Student: The target is a nuclear transport factor 2 family protein from Streptomyces: MTDTTDTTDTTDTTPVGVFNRCMELLLVNDIPTFLTLVHPDAVMEFPFTPPGRPRRIEGGEAVREYFMNYSRMMGTSEVTDLTVHETKDPEVLVIEFAGTSTATATGEQVDLAFVSVLRVRDGLVLHYRDYWNPLTTLALSNEALPGAEV

The starting antibody Fv is: VH: EVQLVQSGAEVKKPGASVKVSCKASGYSFKLYYMHWVRQAPGQGLEWIGGILPYTGKTKYRQKFQGRVTMTADTSTSTVYMELSSLRSEDTAVYYCARRPFYRVVPKGERALDVWGQGTLVTVSS VL: DVQVTQSPSSLSASVGDRVTITCRSSQSLQNGLGRNKLSWYLHKPGKAPQLLIYEASNRASGVPDRFSGSGSGTDFTLTISSLQPEDFATYYCMQDKTSLLTFGQGTKVEIK

In silico complex, binder last:
Amino acid sequence: MTDTTDTTDTTDTTPVGVFNRCMELLLVNDIPTFLTLVHPDAVMEFPFTPPGRPRRIEGGEAVREYFMNYSRMMGTSEVTDLTVHETKDPEVLVIEFAGTSTATATGEQVDLAFVSVLRVRDGLVLHYRDYWNPLTTLALSNEALPGAEV
Amino acid sequence: EVQLVQSGAEVKKPGASVKVSCKASGYSFKLYYMHWVRQAPGQGLEWIGGILPYTGKTKYRQKFQGRVTMTADTSTSTVYMELSSLRSEDTAVYYCARRPFYRVVPKGERALDVWGQGTLVTVSS
Amino acid sequence: DVQVTQSPSSLSASVGDRVTITCRSSQSLQNGLGRNKLSWYLHKPGKAPQLLIYEASNRASGVPDRFSGSGSGTDFTLTISSLQPEDFATYYCMQDKTSLLTFGQGTKVEIK
Repeated sequence: MTDTTDTTDTTDTTPVGVFNRCMELLLVNDIPTFLTLVHPDAVMEFPFTPPGRPRRIEGGEAVREYFMNYSRMMGTSEVTDLTVHETKDPEVLVIEFAGTSTATATGEQVDLAFVSVLRVRDGLVLHYRDYWNPLTTLALSNEALPGAEV
Repeated sequence: EVQLVQSGAEVKKPGASVKVSCKASGYSFKLYYMHWVRQAPGQGLEWIGGILPYTGKTKYRQKFQGRVTMTADTSTSTVYMELSSLRSEDTAVYYCARRPFYRVVPKGERALDVWGQGTLVTVSS
Repeated sequence: DVQVTQSPSSLSASVGDRVTITCRSSQSLQNGLGRNKLSWYLHKPGKAPQLLIYEASNRASGVPDRFSGSGSGTDFTLTISSLQPEDFATYYCMQDKTSLLTFGQGTKVEIK
């Protein structure tokens, strides 16, 4: 008779299982444990980042530094809805996020939306590409787009 | 199958507290918000608050802030709602209802899709 | 807080009638992905509420085809195309665009 309720064995190493575990850890701000699920060669990308901000973060150490202040990065932002889409590539998920935040300058609610592409290999996050809407980011900061005089 | 089973009816005096339980089964308890909704006699449905069981994070309607506490026990898949400083206006049927935090597939019922049977709380002198 | 208001507060109808109920929100219920976060519930005395429609227009599992929802942004409608004896109940709309959920005041549908 074997009891396998041991919490040290997260049996679901599929992309969905790893994503679920990552979300659970980020929701409680357990960044040290979350980072154990990140591949040492992991890459994060932000293709729609406005000029002057990083578009690509390479390597597990750089990803670790990005997440050091996860709760501060979230600020007043709240994810209110998300959908995980499995793809024909067994390593790859597409995730749609919806949420709300509060613009710091006006106190007004701002609608958030993100689409992300996540690759998980050997139970670890290998690649995360975040297609966040830069207009939403500018609305939160009340900034004009660089070069907007066109 | 998916079920939410609530504790039985309660009779309380003004000023007391009541703690209602909602035991979940048949689904991934951690991945669903649990909400509490009440209906007083002759009134409509009124949202009280909700909890995400995995984190213990709660949100409450402002009028209940300071009187309501929601907790979750993930080992028993049970959510509790405690309402203190009871008054006669708190007489109502109290329901728990789940709402998905997220889903793996594009299909899903993104709303209060499963409800408990209700718990009558009567506050009388 | 987001407020939602139903109209009418009550109505009388006969079996077979087409019934419409409206719900108006104080702000847009369309989220950042374009989904309208409004749902409709049926409630009978002594029973738990039952989900009918979610995200404005999607029928919940097991809900008959006679129920349909429409609308976007701030204005939403529940339609019962041919009222049946079991449809005499109180109907509620609810918004869940925010984490502070809000119900409409309800619409009682009574037999004429």

Tutor: All structures and binding outcomes here are computed, not measured.

Student: What does H:Pro106Tyr do in CDR-H3?

Tutor: H: and L: mark the antibody's heavy and light chains, each numbered sequentially, and target residues have no prefix. H:Pro106 makes no stable target contact, and the mutation is predicted to be neutral. Tyrosine finds no partner either, although H:Val105 gains a backbone hydrogen bond with Val84. The start remains the incumbent.

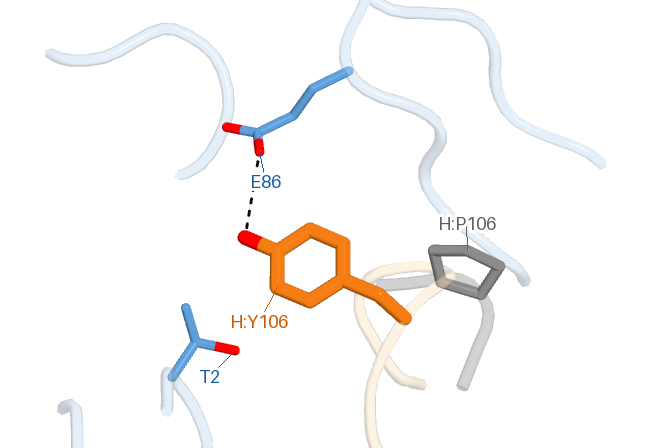
H:Pro106Tyr near Thr2 and Glu86, with the old side chain gray, the new one orange and target residues blue. The close-ups each come from a single predicted structure, whose polar contacts are dashed; some don't hold up in repeat predictions, and the text doesn't count them.

Student: And H:Val105Ile, next door?

Tutor: The valine only grazes Val84. Predicted binding is about the same. The pose shifts and isoleucine holds no lasting contact, while H:Lys30 meets Asp6 and H:Arg103 meets Asn20. Valine stays.

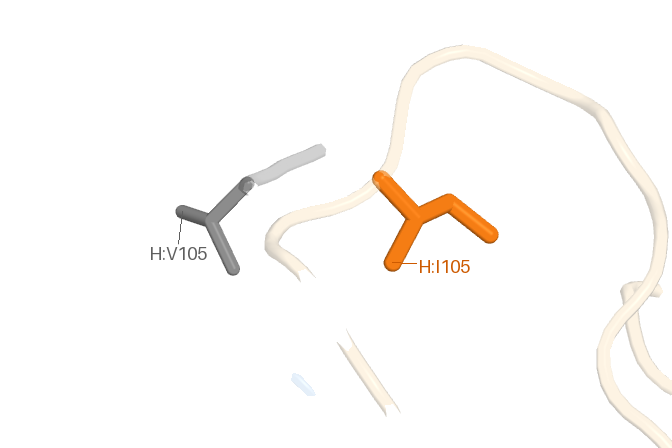
H:Val105Ile, with the old binder overlaid on the new pose.

Student: What about L:Leu33Gly in CDR-L1?

Tutor: This leucine lies against the strand residues Glu96, Phe97, Ala98 and Ala113. The mutation is predicted to weaken binding and is dropped. Glycine only brushes the two alanines, and the lost nonpolar packing probably outweighs the contacts H:Val105 gains with Val84 and His85.

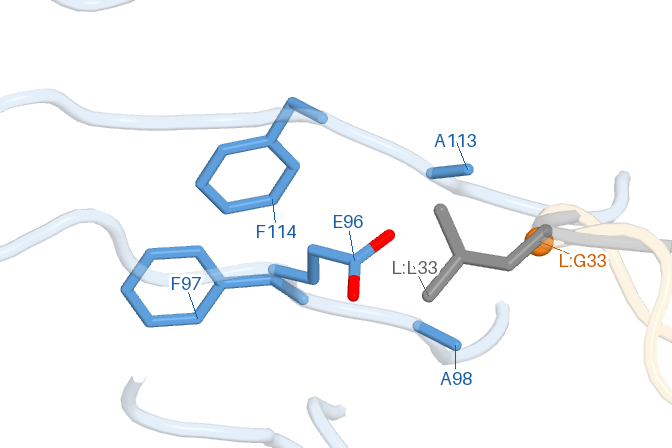
L:Leu33Gly beside Glu96, Phe97, Ala98 and Ala113.

Student: How does H:Arg103Phe fare?

Tutor: The arginine's backbone hydrogen-bonds to that of Val84. The swap is predicted to be neutral, so the incumbent stands. Phenylalanine keeps the bond, suggesting that the main chain matters more here than the side chain.

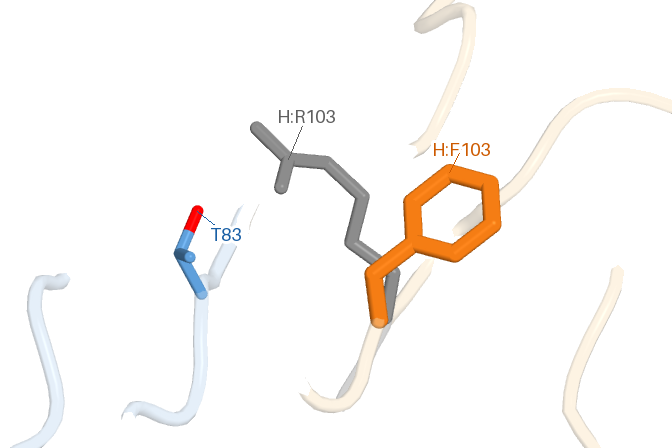
H:Arg103Phe beside Thr83.

Student: And H:Pro106Ser?

Tutor: Again the proline has no steady partner, and computed binding hardly moves. Serine has none either, so this position seems to contribute little. Proline stays.

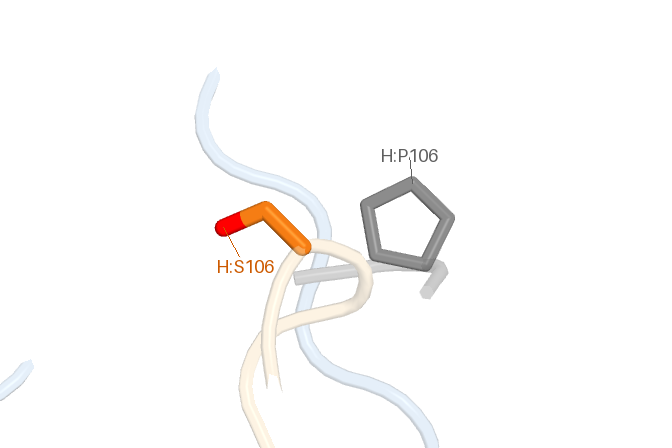
H:Pro106Ser, with no target residue close enough to draw.

Student: What happens with H:Tyr102Ser?

Tutor: The tyrosine hydrogen-bonds to Asn20 on a helix and rests against Asn20, Leu82 and Val84. This design is predicted to bind more tightly and becomes the incumbent. Serine retains only the Leu82 contact, while H:Val105 gains a backbone bond with Val84 and packs against His85. Removing the bulky ring may let CDR-H3 settle along the target strand.

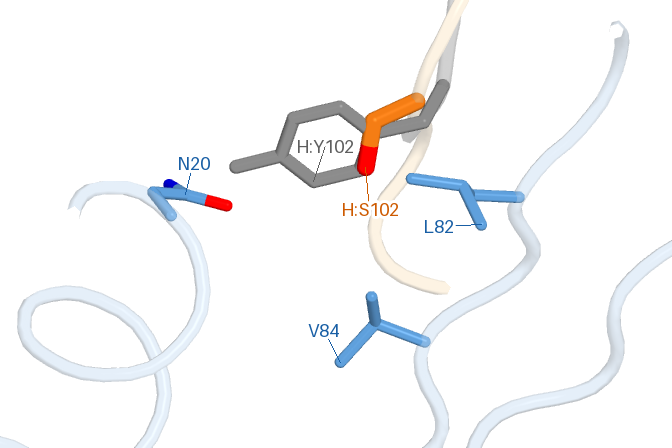
H:Tyr102Ser among Asn20, Leu82 and Val84.

Student: What about H:Arg110Lys together with L:Ser99Met?

Tutor: The arginine forms a salt bridge with Asp81 and a hydrogen bond with Thr83, and the CDR-L3 serine hydrogen-bonds to Glu78. The pair is predicted to be neutral and is not kept. Lysine merely skims Thr83, but methionine packs against Thr80 and H:Arg99 bonds to the Thr80 backbone. Gains may offset losses.

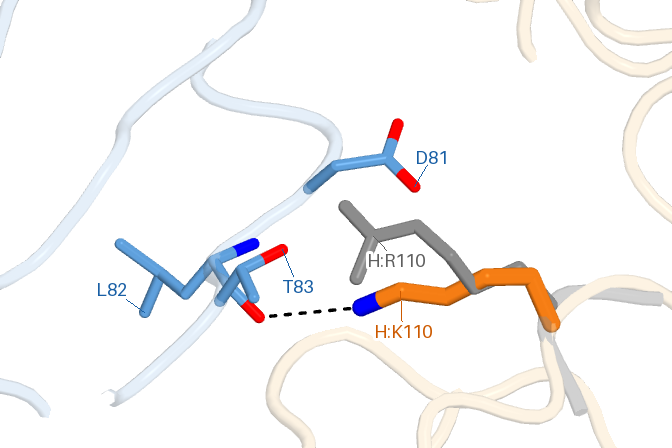
H:Arg110Lys beside Asp81, Leu82 and Thr83.

Student: And H:Tyr54Ser with H:Ser102Gly?

Tutor: The CDR-H2 tyrosine covers the helix residues Glu24 and Val28, and the serine touches Leu82. Predicted binding is essentially unchanged, leaving the incumbent in place. Position 54 loses its contacts and glycine scarcely reaches Leu82. The contacts do not explain why this costs so little.

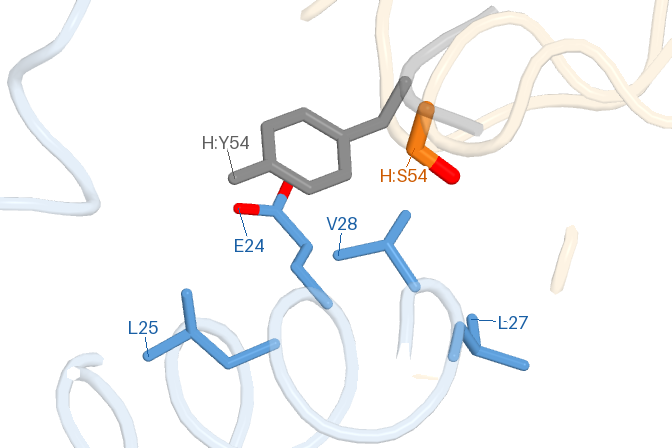
H:Tyr54Ser near Glu24, Leu27 and Val28.

Student: What does H:Leu31Ile do in CDR-H1?

Tutor: The leucine sits against Asn20. The mutation is computed to be strongly unfavorable, so leucine stays. Isoleucine loses that contact, the pose shifts, and H:Phe101 and H:Arg103 lose their backbone bonds with Leu82. Branching closer to the backbone may fit poorly here, disturbing CDR-H3 in turn.

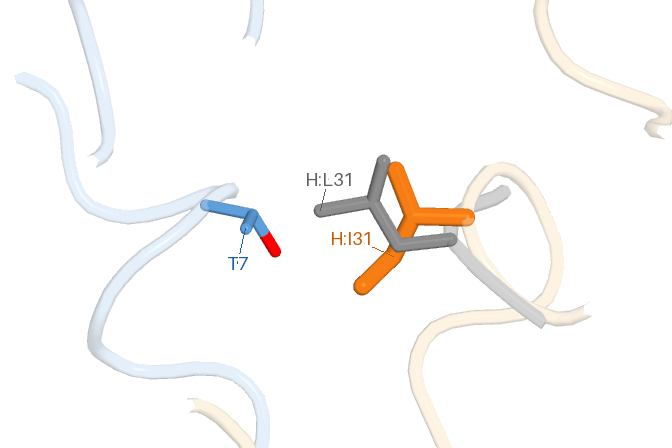
H:Leu31Ile near Thr7, with the old binder overlaid on the new pose.

Student: And H:Lys57Asn in CDR-H2?

Tutor: The lysine has no persistent target contact. The change is predicted to be neutral and is not adopted. Asparagine is equally unengaged, which probably explains the indifference, although L:Ser99 loses its bond to Glu78.

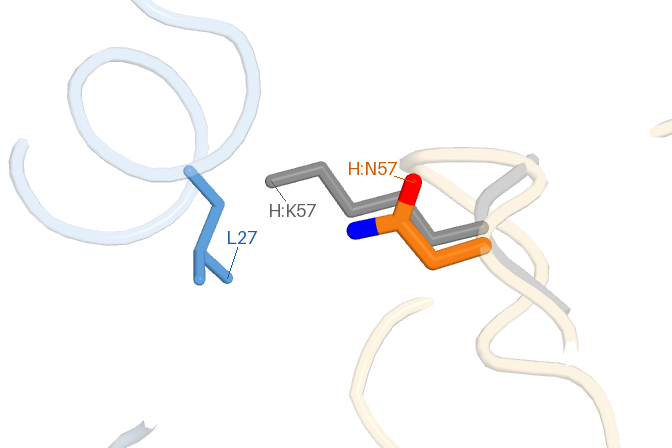
H:Lys57Asn near Leu27.

Student: How about L:Gly32Lys?

Tutor: This CDR-L1 glycine lightly touches Asp111, Leu112 and Ala113. The design is predicted to bind far more weakly and is set aside. Lysine packs against those residues, but the H:Arg110 salt bridge to Asp81 and the L:Ser99 bond to Glu78 disappear. Making room for a side chain may strain the wider interface.

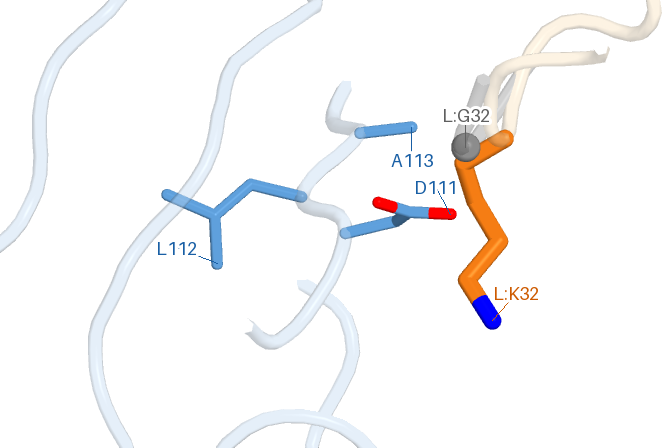
L:Gly32Lys beside Asp111, Leu112 and Ala113.

Student: And L:Gly32Phe?

Tutor: Replacing the same lightly touching glycine is again predicted to be strongly deleterious. The ring lies against the same stretch, but the pose shifts, separating H:Tyr54 from Glu24, H:Thr55 from Leu27 and H:Arg99 from Asp81. With such different side chains both costly, the loop probably needs glycine's small size or backbone freedom. Glycine stays.

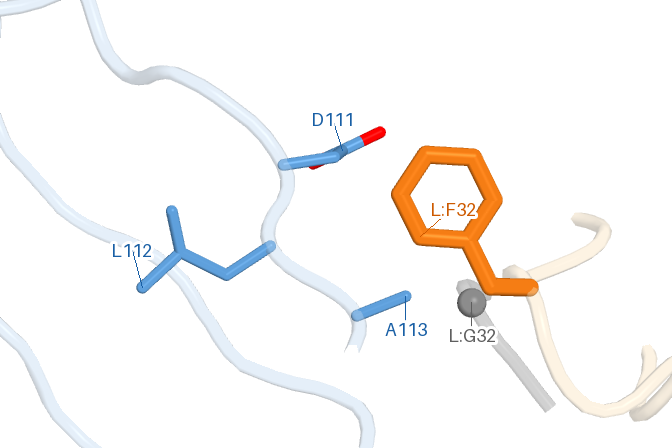
L:Gly32Phe beside Asp111, Leu112 and Ala113.

Student: What does L:Lys37Arg do?

Tutor: This CDR-L1 lysine makes a salt bridge with Asp81. The mutation is predicted to weaken binding greatly and is discarded. Arginine hardly reaches Asp81, H:Arg99 loses its own bridge there, and H:Phe101 loses its backbone bond with Leu82. The charge is the same, so the larger guanidinium group probably fits badly.

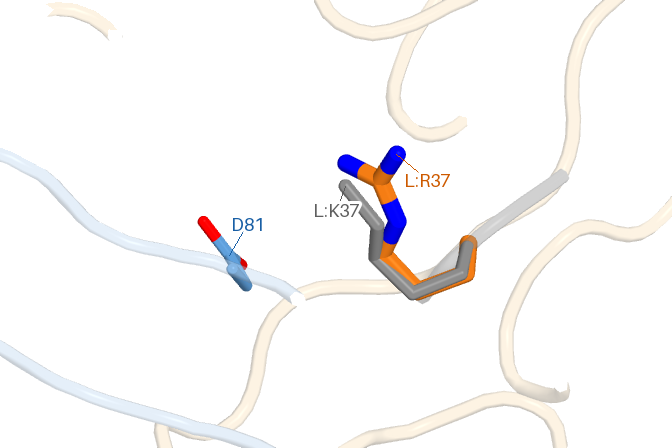
L:Lys37Arg beside Asp81.

Student: What about H:Phe101Leu with H:Ser102Thr?

Tutor: The phenylalanine contacts Leu27, Val79, Thr80 and Leu82, with a backbone bond to Leu82, which the serine also touches. Together the mutations are computed to be favorable, giving a new incumbent. Leucine keeps Thr80, Leu82 and the backbone bond, and threonine keeps Leu82. Elsewhere, H:Leu31 reaches Glu24 and H:Arg99 bonds to the Thr80 backbone. The loop may seat better, but neither mutation can be credited alone.

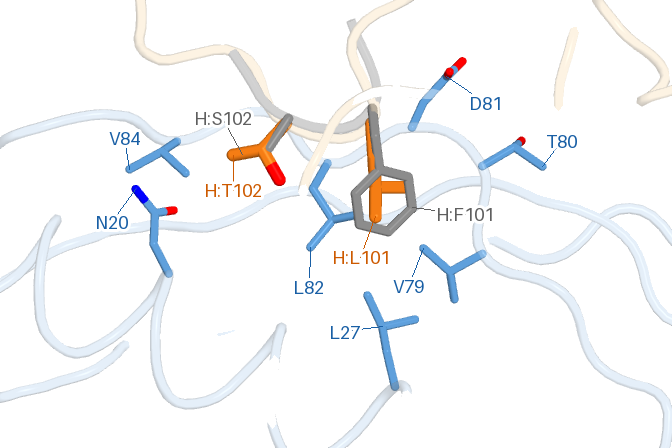
H:Phe101Leu and H:Ser102Thr near Leu27, Val79, Thr80 and Leu82.

Student: And H:Arg110Leu?

Tutor: In the incumbent, this arginine leans on Asp81 and hydrogen-bonds to Thr83 and the Leu82 backbone. The mutation is predicted to be beneficial and is carried forward. Leucine still packs against Asp81, while L:Arg35 bonds to Thr83 and H:Tyr33 to Glu78. Since the earlier pair containing lysine brings no predicted gain, shedding positive charge in an already cationic site may be what helps.

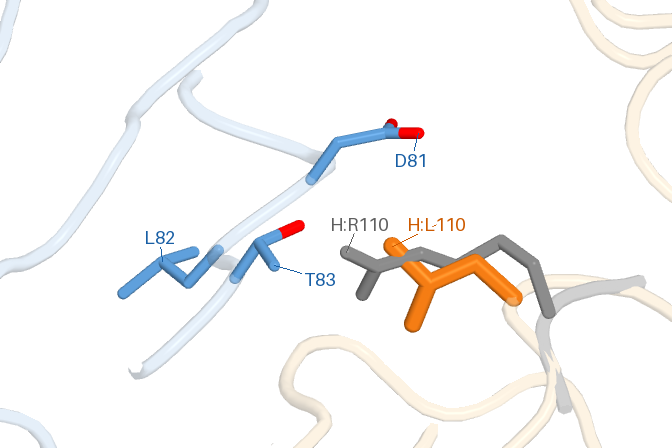
H:Arg110Leu beside Asp81, Leu82 and Thr83.

Student: How do H:Thr102Tyr and H:Val105Gly fare together?

Tutor: The threonine touches Leu82, while the valine packs against His85 and shares a backbone bond with Val84. This design is predicted to bind more weakly, so the incumbent holds. Tyrosine adds contacts with Phe19, Asn20 and Val84, and glycine keeps the backbone bond but loses His85. Polar contacts also rearrange, with H:Arg99 losing its bridge to Asp81. The result fits the idea that position 102 dislikes bulk, though either mutation could be responsible.

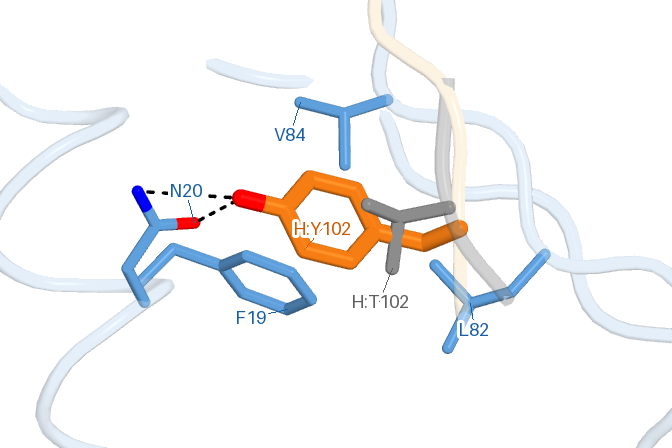
H:Thr102Tyr among Phe19, Asn20, Leu82 and Val84.

Student: What about H:Phe29His in CDR-H1?

Tutor: The phenylalanine has no stable target contact, and the mutation is predicted to be neutral. Histidine makes none either, so the position probably lies outside the working interface. Phenylalanine stays.

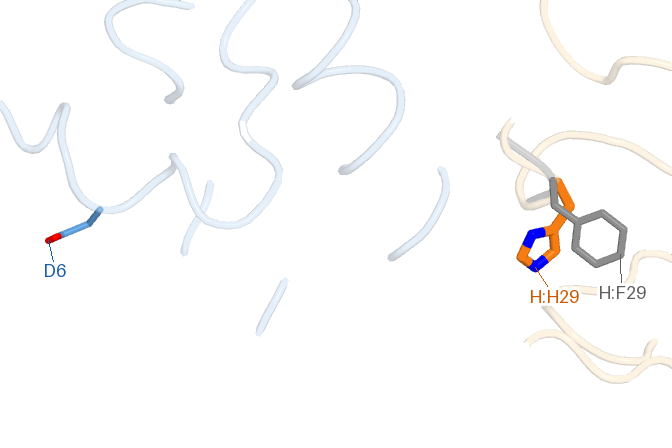
H:Phe29His near Asp6.

Student: Which design is best overall?

Tutor: The one carrying H:Phe101Leu, H:Tyr102Thr and H:Arg110Leu, which has a confidently modelled interface and is predicted to bind far more tightly than the start: VH: EVQLVQSGAEVKKPGASVKVSCKASGYSFKLYYMHWVRQAPGQGLEWIGGILPYTGKTKYRQKFQGRVTMTADTSTSTVYMELSSLRSEDTAVYYCARRPLTRVVPKGELALDVWGQGTLVTVSS VL: DVQVTQSPSSLSASVGDRVTITCRSSQSLQNGLGRNKLSWYLHKPGKAPQLLIYEASNRASGVPDRFSGSGSGTDFTLTISSLQPEDFATYYCMQDKTSLLTFGQGTKVEIK

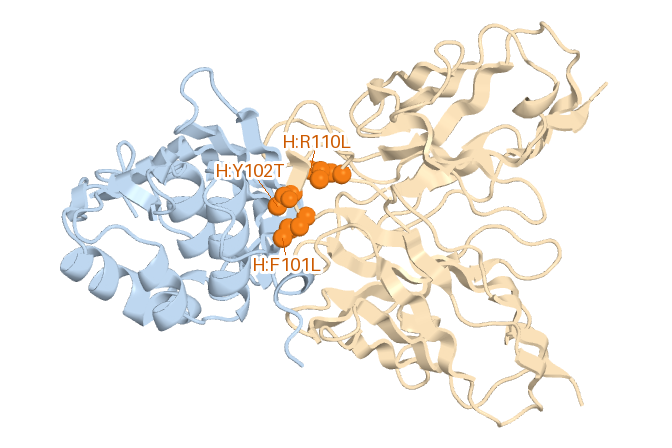
The final complex, with the target pale blue, the binder pale orange and side chains that differ from the start as orange spheres.

Student: So what does this target want from a binder?

Tutor: The predictions favor a CDR-H3 whose backbone pairs with Leu82 and Val84 through H:Leu101, H:Arg103 and H:Val105, with a small residue such as serine or threonine at H:102 and leucine at H:110. Around it, the favored design sets H:Leu31 against the helix and L:Leu33 against the strands, and meets Asp81 with the positive charges of L:Lys37 and H:Arg99.

They argue against bulk at L:Gly32, tyrosine at H:102 and stripping the side chain from L:Leu33. Even conservative swaps at H:Leu31 and L:Lys37 carry large predicted costs. Extra local contacts seem to matter less than preserving the backbone pairing and the fit of the whole interface.